The starting design was a nanobody directed at a plasmid stabilization protein from Niveispirillum. It sat with its CDR2 and CDR3 loops against a site formed by target helices and a short strand.

Target sequence: MASYEFSALAEEDALDIWCHIAADRPLAADRMLSRIHQAATRCAAFPGLGRRRLELSDDARVLPVDSYLLIYHAVPTGIIIDRILHAARDIDTEFSE

Starting nanobody: QVQLQESGGGLVQAGGSLRLSCAASERTDSINVMGWFRQAPGREREFLAQISWRHGTTYYAESVKDRTTISRDNAKNTVYLEMNNLNADDTGIYFCAASEWHIAFGEGFYQYWGQGTQVTVSS

Computed backbone of the complex, before any changes:
């Protein structure tokens, strides 16, 4: 069965997202985390689901999840989630430097 | 499938430390996060700490973060909890838990639970 794994940075991204939302709305934070895991599962099953973003890297793909971007690449067993970044703020800074 | 076994509980004097361990079964391929919870009598189960199995990323409940350390030994399939400066409010049953999710915080994200180990803090 195809699977997904988080990079160390993606784990930190997910923790930051959860903590940010949970400060006011812990149930919404849990729902957002569940949606991220569900999206990762879909991308593992269908690695081409996200759009290719060659400006990020040769094999990077991006799938929106609400206001966040799931950034991943395919591997033989599924995918690796590289980052989970806020769509409006972070993508060019995290990859252009 | 995955079985978790806590050890290290018992009677501890106030001001002392607890050092718990939790061994996971050899079939842990689907486990990504290990965590510790506790439950005082008549209260709801409380999250204490979690650690990512693969990368070692930790997160601690604010109420205990200043005196608590979670760590892991992947070679032994074991996670550890150390808590210092114990007081009577730390008395309760301490549970090890494991999650197939890569990040998990609430107890609903944990699929596997140990039987719990009693920790009693005396004055």
């Amino acid at each position: 069965m195809a699977s997904y794994e988080f990079s160390a940075l993606a784990e930190e991204d997910a923790l930051d997202i959860w903590c940010h939302i949970a400060a006011d709305r812990p149930l919404a934070a849990d729902r957002m985390l569940s949606r991220i895991h569900q999206a990762a599962t879909r991308c593992a099953a269908f690695p081409g689901l996200g759009r290719r973003r060659l400006e990020l890297s040769d094999d990077a793909r991006v799938l929106p999840v609400d206001s966040y971007l799931l950034i991943y690449h395919a591997v033989p067993t599924g995918i690796i989630i590289d980052r989970i970044l806020h769509a409006a703020r972070d993508i060019d800074t995290e990859f252009s430097e | 499938q995955v079985q978790l076994q806590e050890s290290g509980g018992g009677l501890v004097q106030a001001g002392g430390s607890l050092r718990l361990s939790c061994a996971a079964s050899e079939r842990t391929d689907s486990i990504n996060v290990m965590g510790w919870f506790r439950q005082a009598p008549g209260r709801e189960r409380e999250f204490l700490a979690q650690i990512s199995w693969r990368h070692g990323t930790t997160y601690y409940a604010e109420s205990v973060k200043d005196r608590t350390t979670i760590s892991r030994d992947n070679a032994k399939n074991t996670v550890y909890l150390e808590m210092n400066n114990l007081n009577a409010d730390d008395t309760g049953i301490y549970f090890c838990a494991a999650s197939e999710w890569h990040i998990a915080f609430g107890e609903g994200f944990y699929q596997y639970w140990g039987q719990g180990t009693q920790v009693t803090v005396s004055s």

The structures and binding effects described here were all computed, not measured. Numbering runs sequentially along each chain, without an antibody scheme.

CDR2 made polar contacts with target E5 and E11, while CDR3 laid mostly bulky side chains over target F6, L15, W18, L33 and H37. Each design was built on the best one so far, called the parent sequence.

The first design carried S52Y+W101L+H102P. S52 had hydrogen-bonded to target E11, W101 had rested on target S34 and H37, and H102 had lain along target Y4 to F6. Binding was predicted to deteriorate versus the parent sequence. No reliable pose emerged, so the cause remained open.

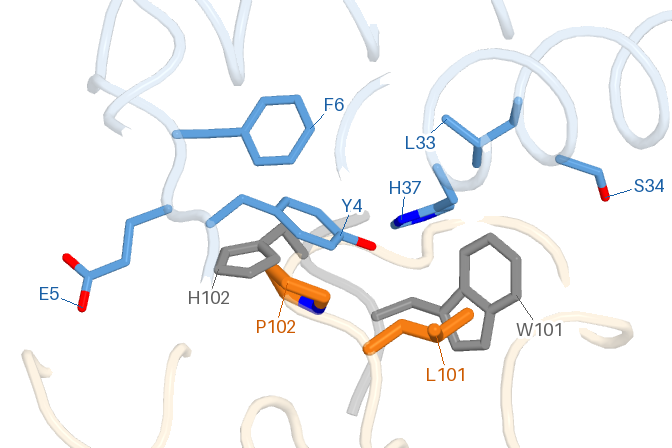
H102P and W101L near target Y4, F6, S34 and H37, with old side chains gray, new ones orange and target residues blue. These views use one predicted model apiece and draw its polar contacts as dashes; the text follows the consensus of the predictions, so the two can differ.

In F105L+G108R+F109L, the phenylalanines had covered target L15, W18, D30 and L33, while G108 had lacked a steady partner. Once these mutations were made, the binder was expected to grip more tightly, and they were carried forward. The leucines retained most of those contacts, and R108 reached target D30. Smaller hydrophobes may have seated better, or the positive charge may have suited the aspartate.

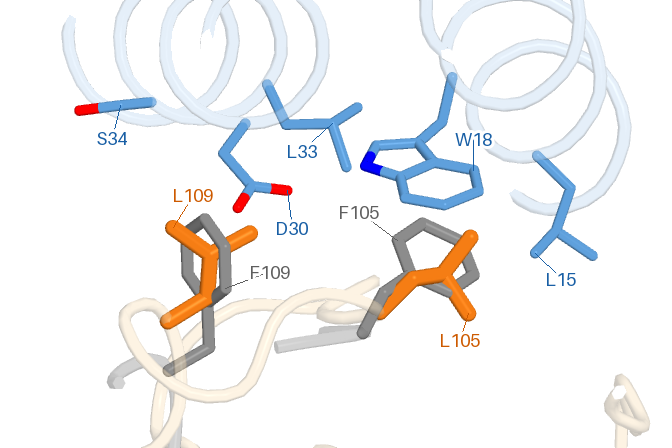
F109L and F105L beside target L15, W18, D30 and L33.

H102P alone removed a histidine that hydrogen-bonded to target E5, H37 and the Y4 backbone. Bearing this substitution, the binder was predicted to bind more strongly, and it became the parent sequence. Proline gave up those bonds but lay against target Y4 and F6. Its ring probably stiffened the loop while complementing the aromatic surface.

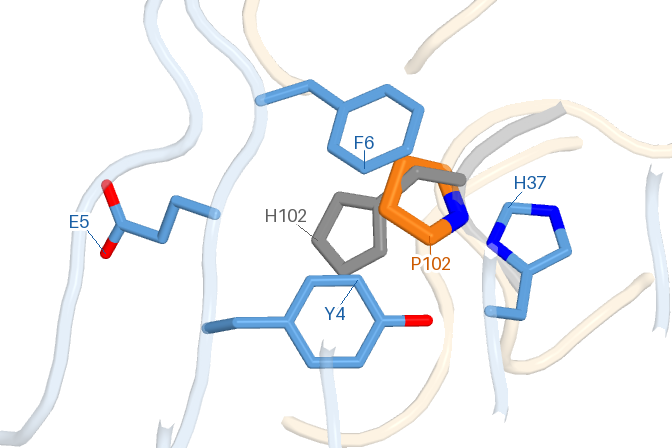
H102P beside target Y4, E5, F6 and H37.

G106Y replaced a glycine that only grazed target W18 and D30. Computed binding deteriorated sharply. Tyrosine reached target D30, but binder T57, I103 and L109 each lost a contact, suggesting that the ring displaced its neighbours.

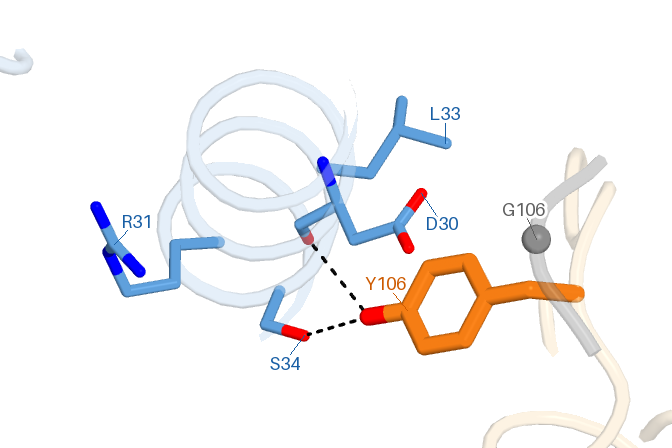
G106Y near target D30, R31, L33 and S34.

Y59L+W101L+I103V trimmed side chains that had touched target L15 and C19, S34 and H37, and E11, A14 and L15, respectively. The resulting binder was expected to grip far more loosely. Its contacts explained little: L101 lost target S34, but L59 kept its partners and V103 added target F6.

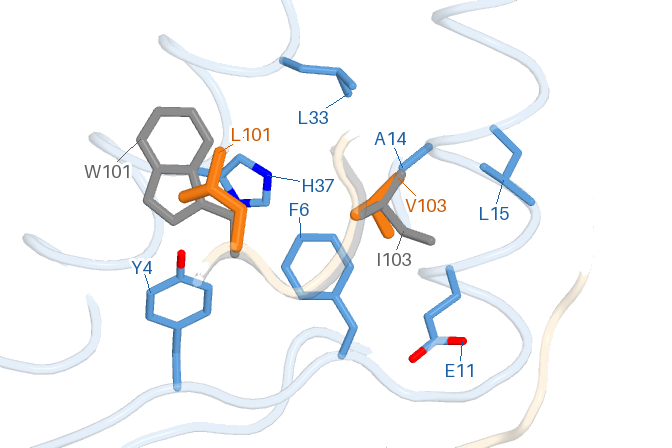
I103V and W101L near target F6, E11, A14, L15 and H37.

S52G+R108G+L109F altered the serine bonded to target E11, an arginine then just brushing target L27 and D30, and a leucine on target D30 and L33. With these substitutions, the binder was predicted to bind less strongly. F109 spread onto target S34 and H37, but neither glycine held a contact. The wider hydrophobic cover apparently did not make up for the missing polar groups.

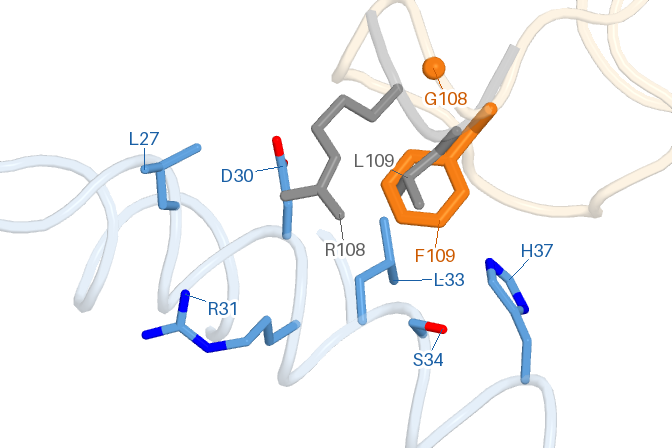
L109F and R108G near target L27, D30, L33, S34 and H37.

S52N+H55Y+W101S changed the same serine, the tryptophan on target S34 and H37, and a histidine that bonded to the target F6 backbone and touched S7, A8 and E11. Modelled binding fell far below that of the parent sequence. Without a dependable pose, no single mutation could be blamed.

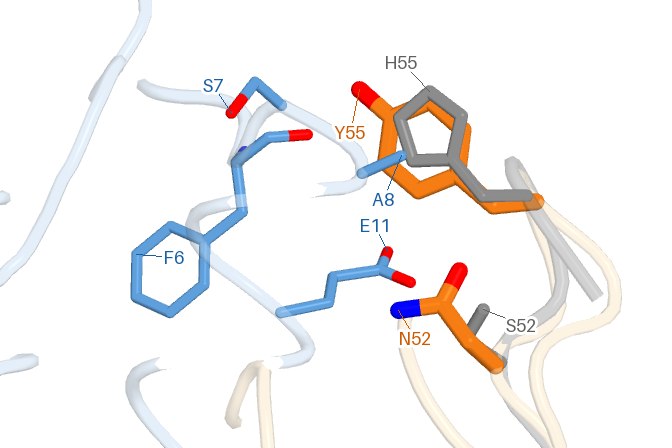
H55Y and S52N, laid onto the earlier design's pose, near target F6, S7, A8 and E11.

Y59L by itself removed the ring resting on target L15 and C19. Once it was made, the expected grip was much looser. Leucine scarcely reached target L15, and binder T57 lost its contact with target E11. In this setting, the shorter side chain seemed unable to span the gap.

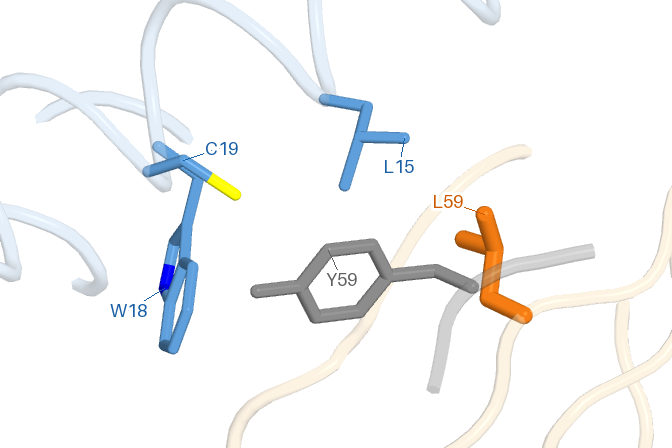
Y59L beside target L15, W18 and C19.

S52R+Y59L+W101L again changed the serine bonded to target E11, the tyrosine on target L15 and C19, and the tryptophan on target S34 and H37. Bearing these substitutions, the binder was predicted to bind more strongly, and all three were kept. R52 formed a salt bridge with target E5, which binder R54 released, while H55 left the target F6 backbone. L59 met target E11 and L15, L101 held target H37, and framework F47 gained target W18. Since both leucines had appeared in weaker designs, the arginine may have reseated CDR2 in a way that suited them, though it was never tested alone.

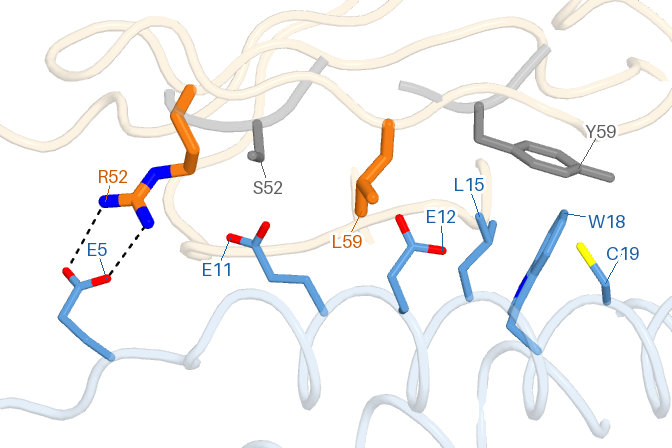
Y59L and S52R near target E5, E11, L15 and W18.

L105Y enlarged the leucine lying on target L15, W18 and L33. Predicted binding deteriorated steeply. Tyrosine kept those partners, added target A14 and hydrogen-bonded to the target E11 backbone, but binder F47, L59 and P102 each lost a contact. The local gain probably came at the expense of the overall fit.

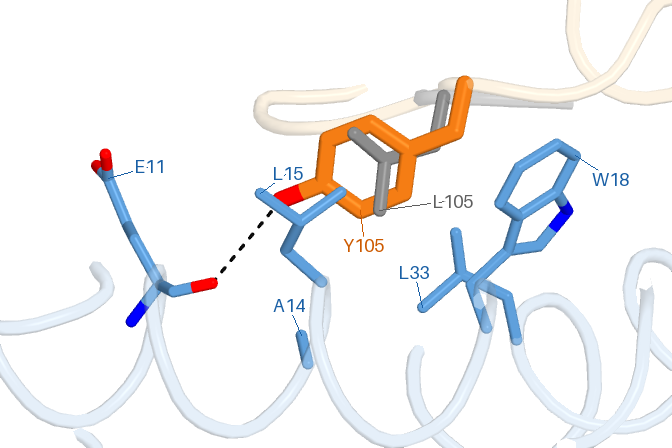
L105Y among target E11, A14, L15, W18 and L33.

In L59I+A104E+L105F, the two leucines had together covered target E11, L15, W18 and L33, and A104 had just reached target L33. This binder was expected to grip far more loosely, and its placement was uncertain. A charge beside a hydrophobic patch or renewed bulk at 105 could have been responsible.

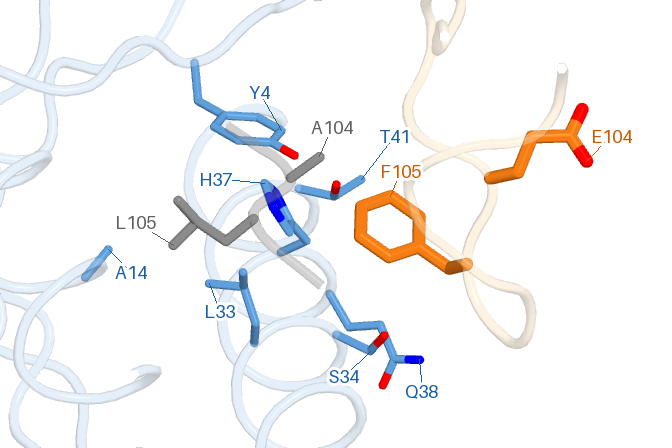
L105F and A104E, laid onto the earlier design's pose, near target A14, L33, S34 and H37.

G106N put a modest polar side chain where glycine skimmed target W18 and D30. Bearing it, the binder was predicted to bind much less strongly. Asparagine hydrogen-bonded to target D30, but the pose shifted, breaking the bridge from binder R52 to target E5 and parting binder F47 from target W18. As with tyrosine, the loop seemed to need glycine's small size or backbone freedom.

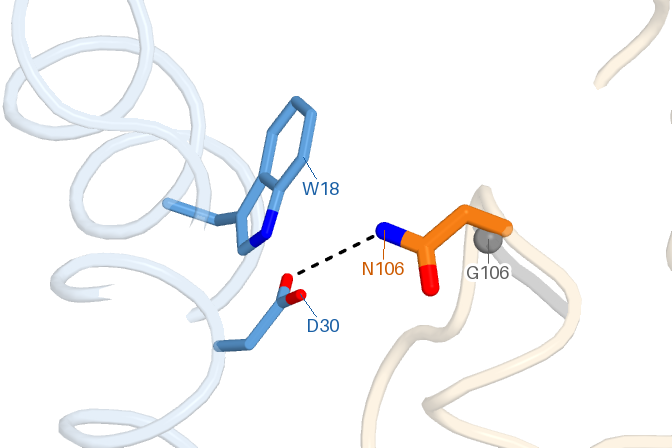
G106N near target W18 and D30, with the old binder laid onto the new pose.

H55G+T57S+I103L changed a histidine now without a steady partner, a threonine marginally touching target E11, and an isoleucine on target F6 and E11. Computed binding improved, giving a new parent sequence. S57 hydrogen-bonded to target E11, L103 preserved the isoleucine's contacts, and L105 gained target A14. A less crowded CDR2 may have let serine approach the glutamate, but the mutations were not separated.

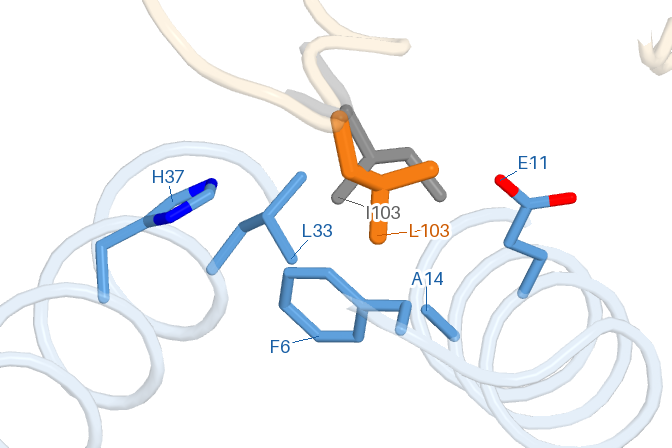
I103L among target F6, E11, A14, L33 and H37.

L59P+L103R+R108Y replaced leucines on target F6, E11 and L15, along with an arginine by now salt-bridged to target D30. Once these mutations were made, the expected grip was far looser, and no trustworthy pose was found. Proline in a strand, a buried charge and the lost bridge were all plausible causes.

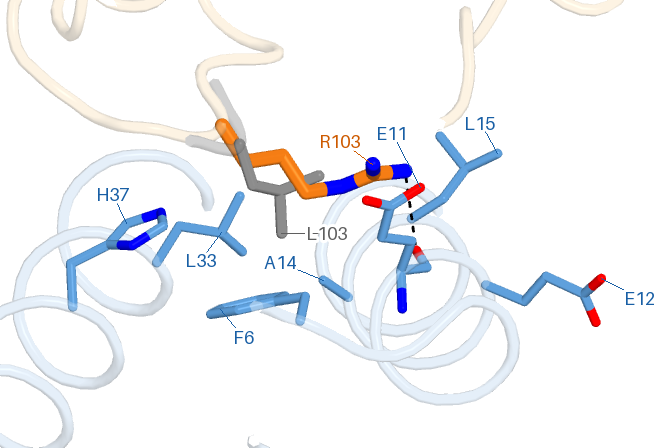
L103R near target F6, E11, A14, L15 and H37.

In L105F+E107R+Q111D, L105 had contacted target A14, L15, W18 and L33, E107 had grazed target D30, and Q111 had lacked a stable partner. With these substitutions, the binder was predicted to bind much less strongly. The pose was unresolved, though the result agreed with earlier losses on placing a ring at 105.

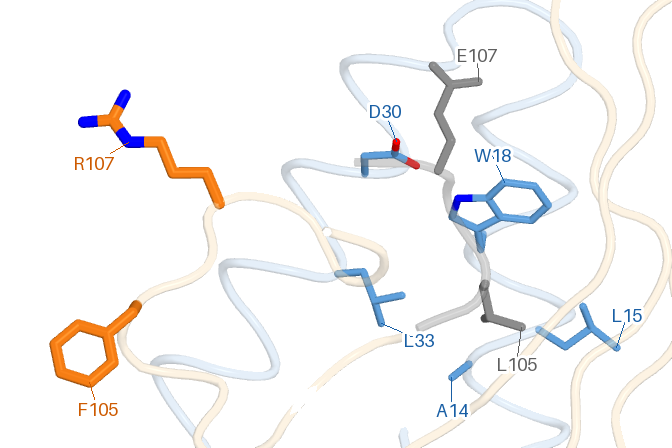
L105F and E107R, laid onto the earlier design's pose, near target L15, W18, D30 and L33.

L59F+G106R+L109F enlarged the leucine on target E11 and L15, the glycine near target W18 and D30, and the leucine on target L33. Modelled binding deteriorated greatly, with no credible pose. Losing G106 may have sufficed, given its other replacements.

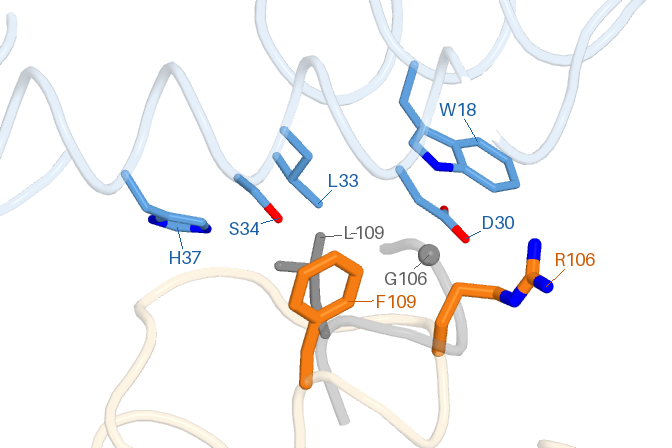
L109F and G106R near target W18, D30, L33 and H37.

The best design overall therefore combined S52R+H55G+T57S+Y59L in CDR2 with W101L+H102P+I103L+F105L+G108R+F109L in CDR3. Its interface was modelled with confidence, and it was predicted to bind far better than the start.

Final nanobody: QVQLQESGGGLVQAGGSLRLSCAASERTDSINVMGWFRQAPGREREFLAQIRWRGGSTLYAESVKDRTTISRDNAKNTVYLEMNNLNADDTGIYFCAASELPLALGERLYQYWGQGTQVTVSS

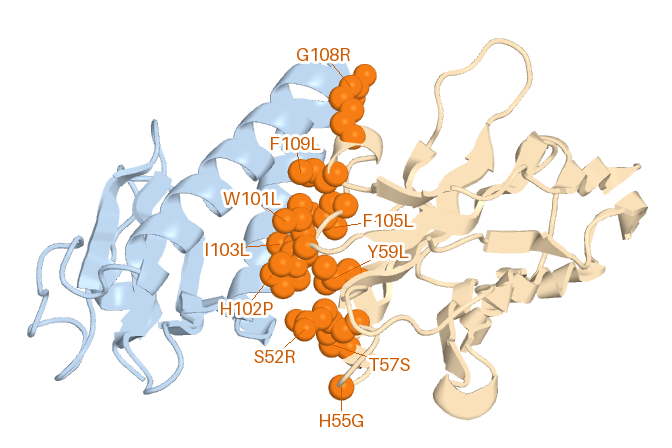
The whole final complex, with the target pale blue, the binder pale orange and side chains that differ from the start as orange spheres.

Against this target, the predictions favored a compact hydrophobic core flanked by polar anchors. Proline at 102 suited target Y4 and F6, and leucines at 101, 103, 105 and 109 covered target F6, A14, L15, W18, L33 and H37, helped by framework F47. The target's acidic residues were matched by R52 at E5, S57 at E11 and R108 at D30, although these were only ever introduced in combinations. Leucine at 59 was favored only in designs carrying R52, and tyrosine did better without it. The predictions argued against any replacement of G106, an aromatic ring at 105, and new hydrogen bonds gained by disturbing the surrounding fit.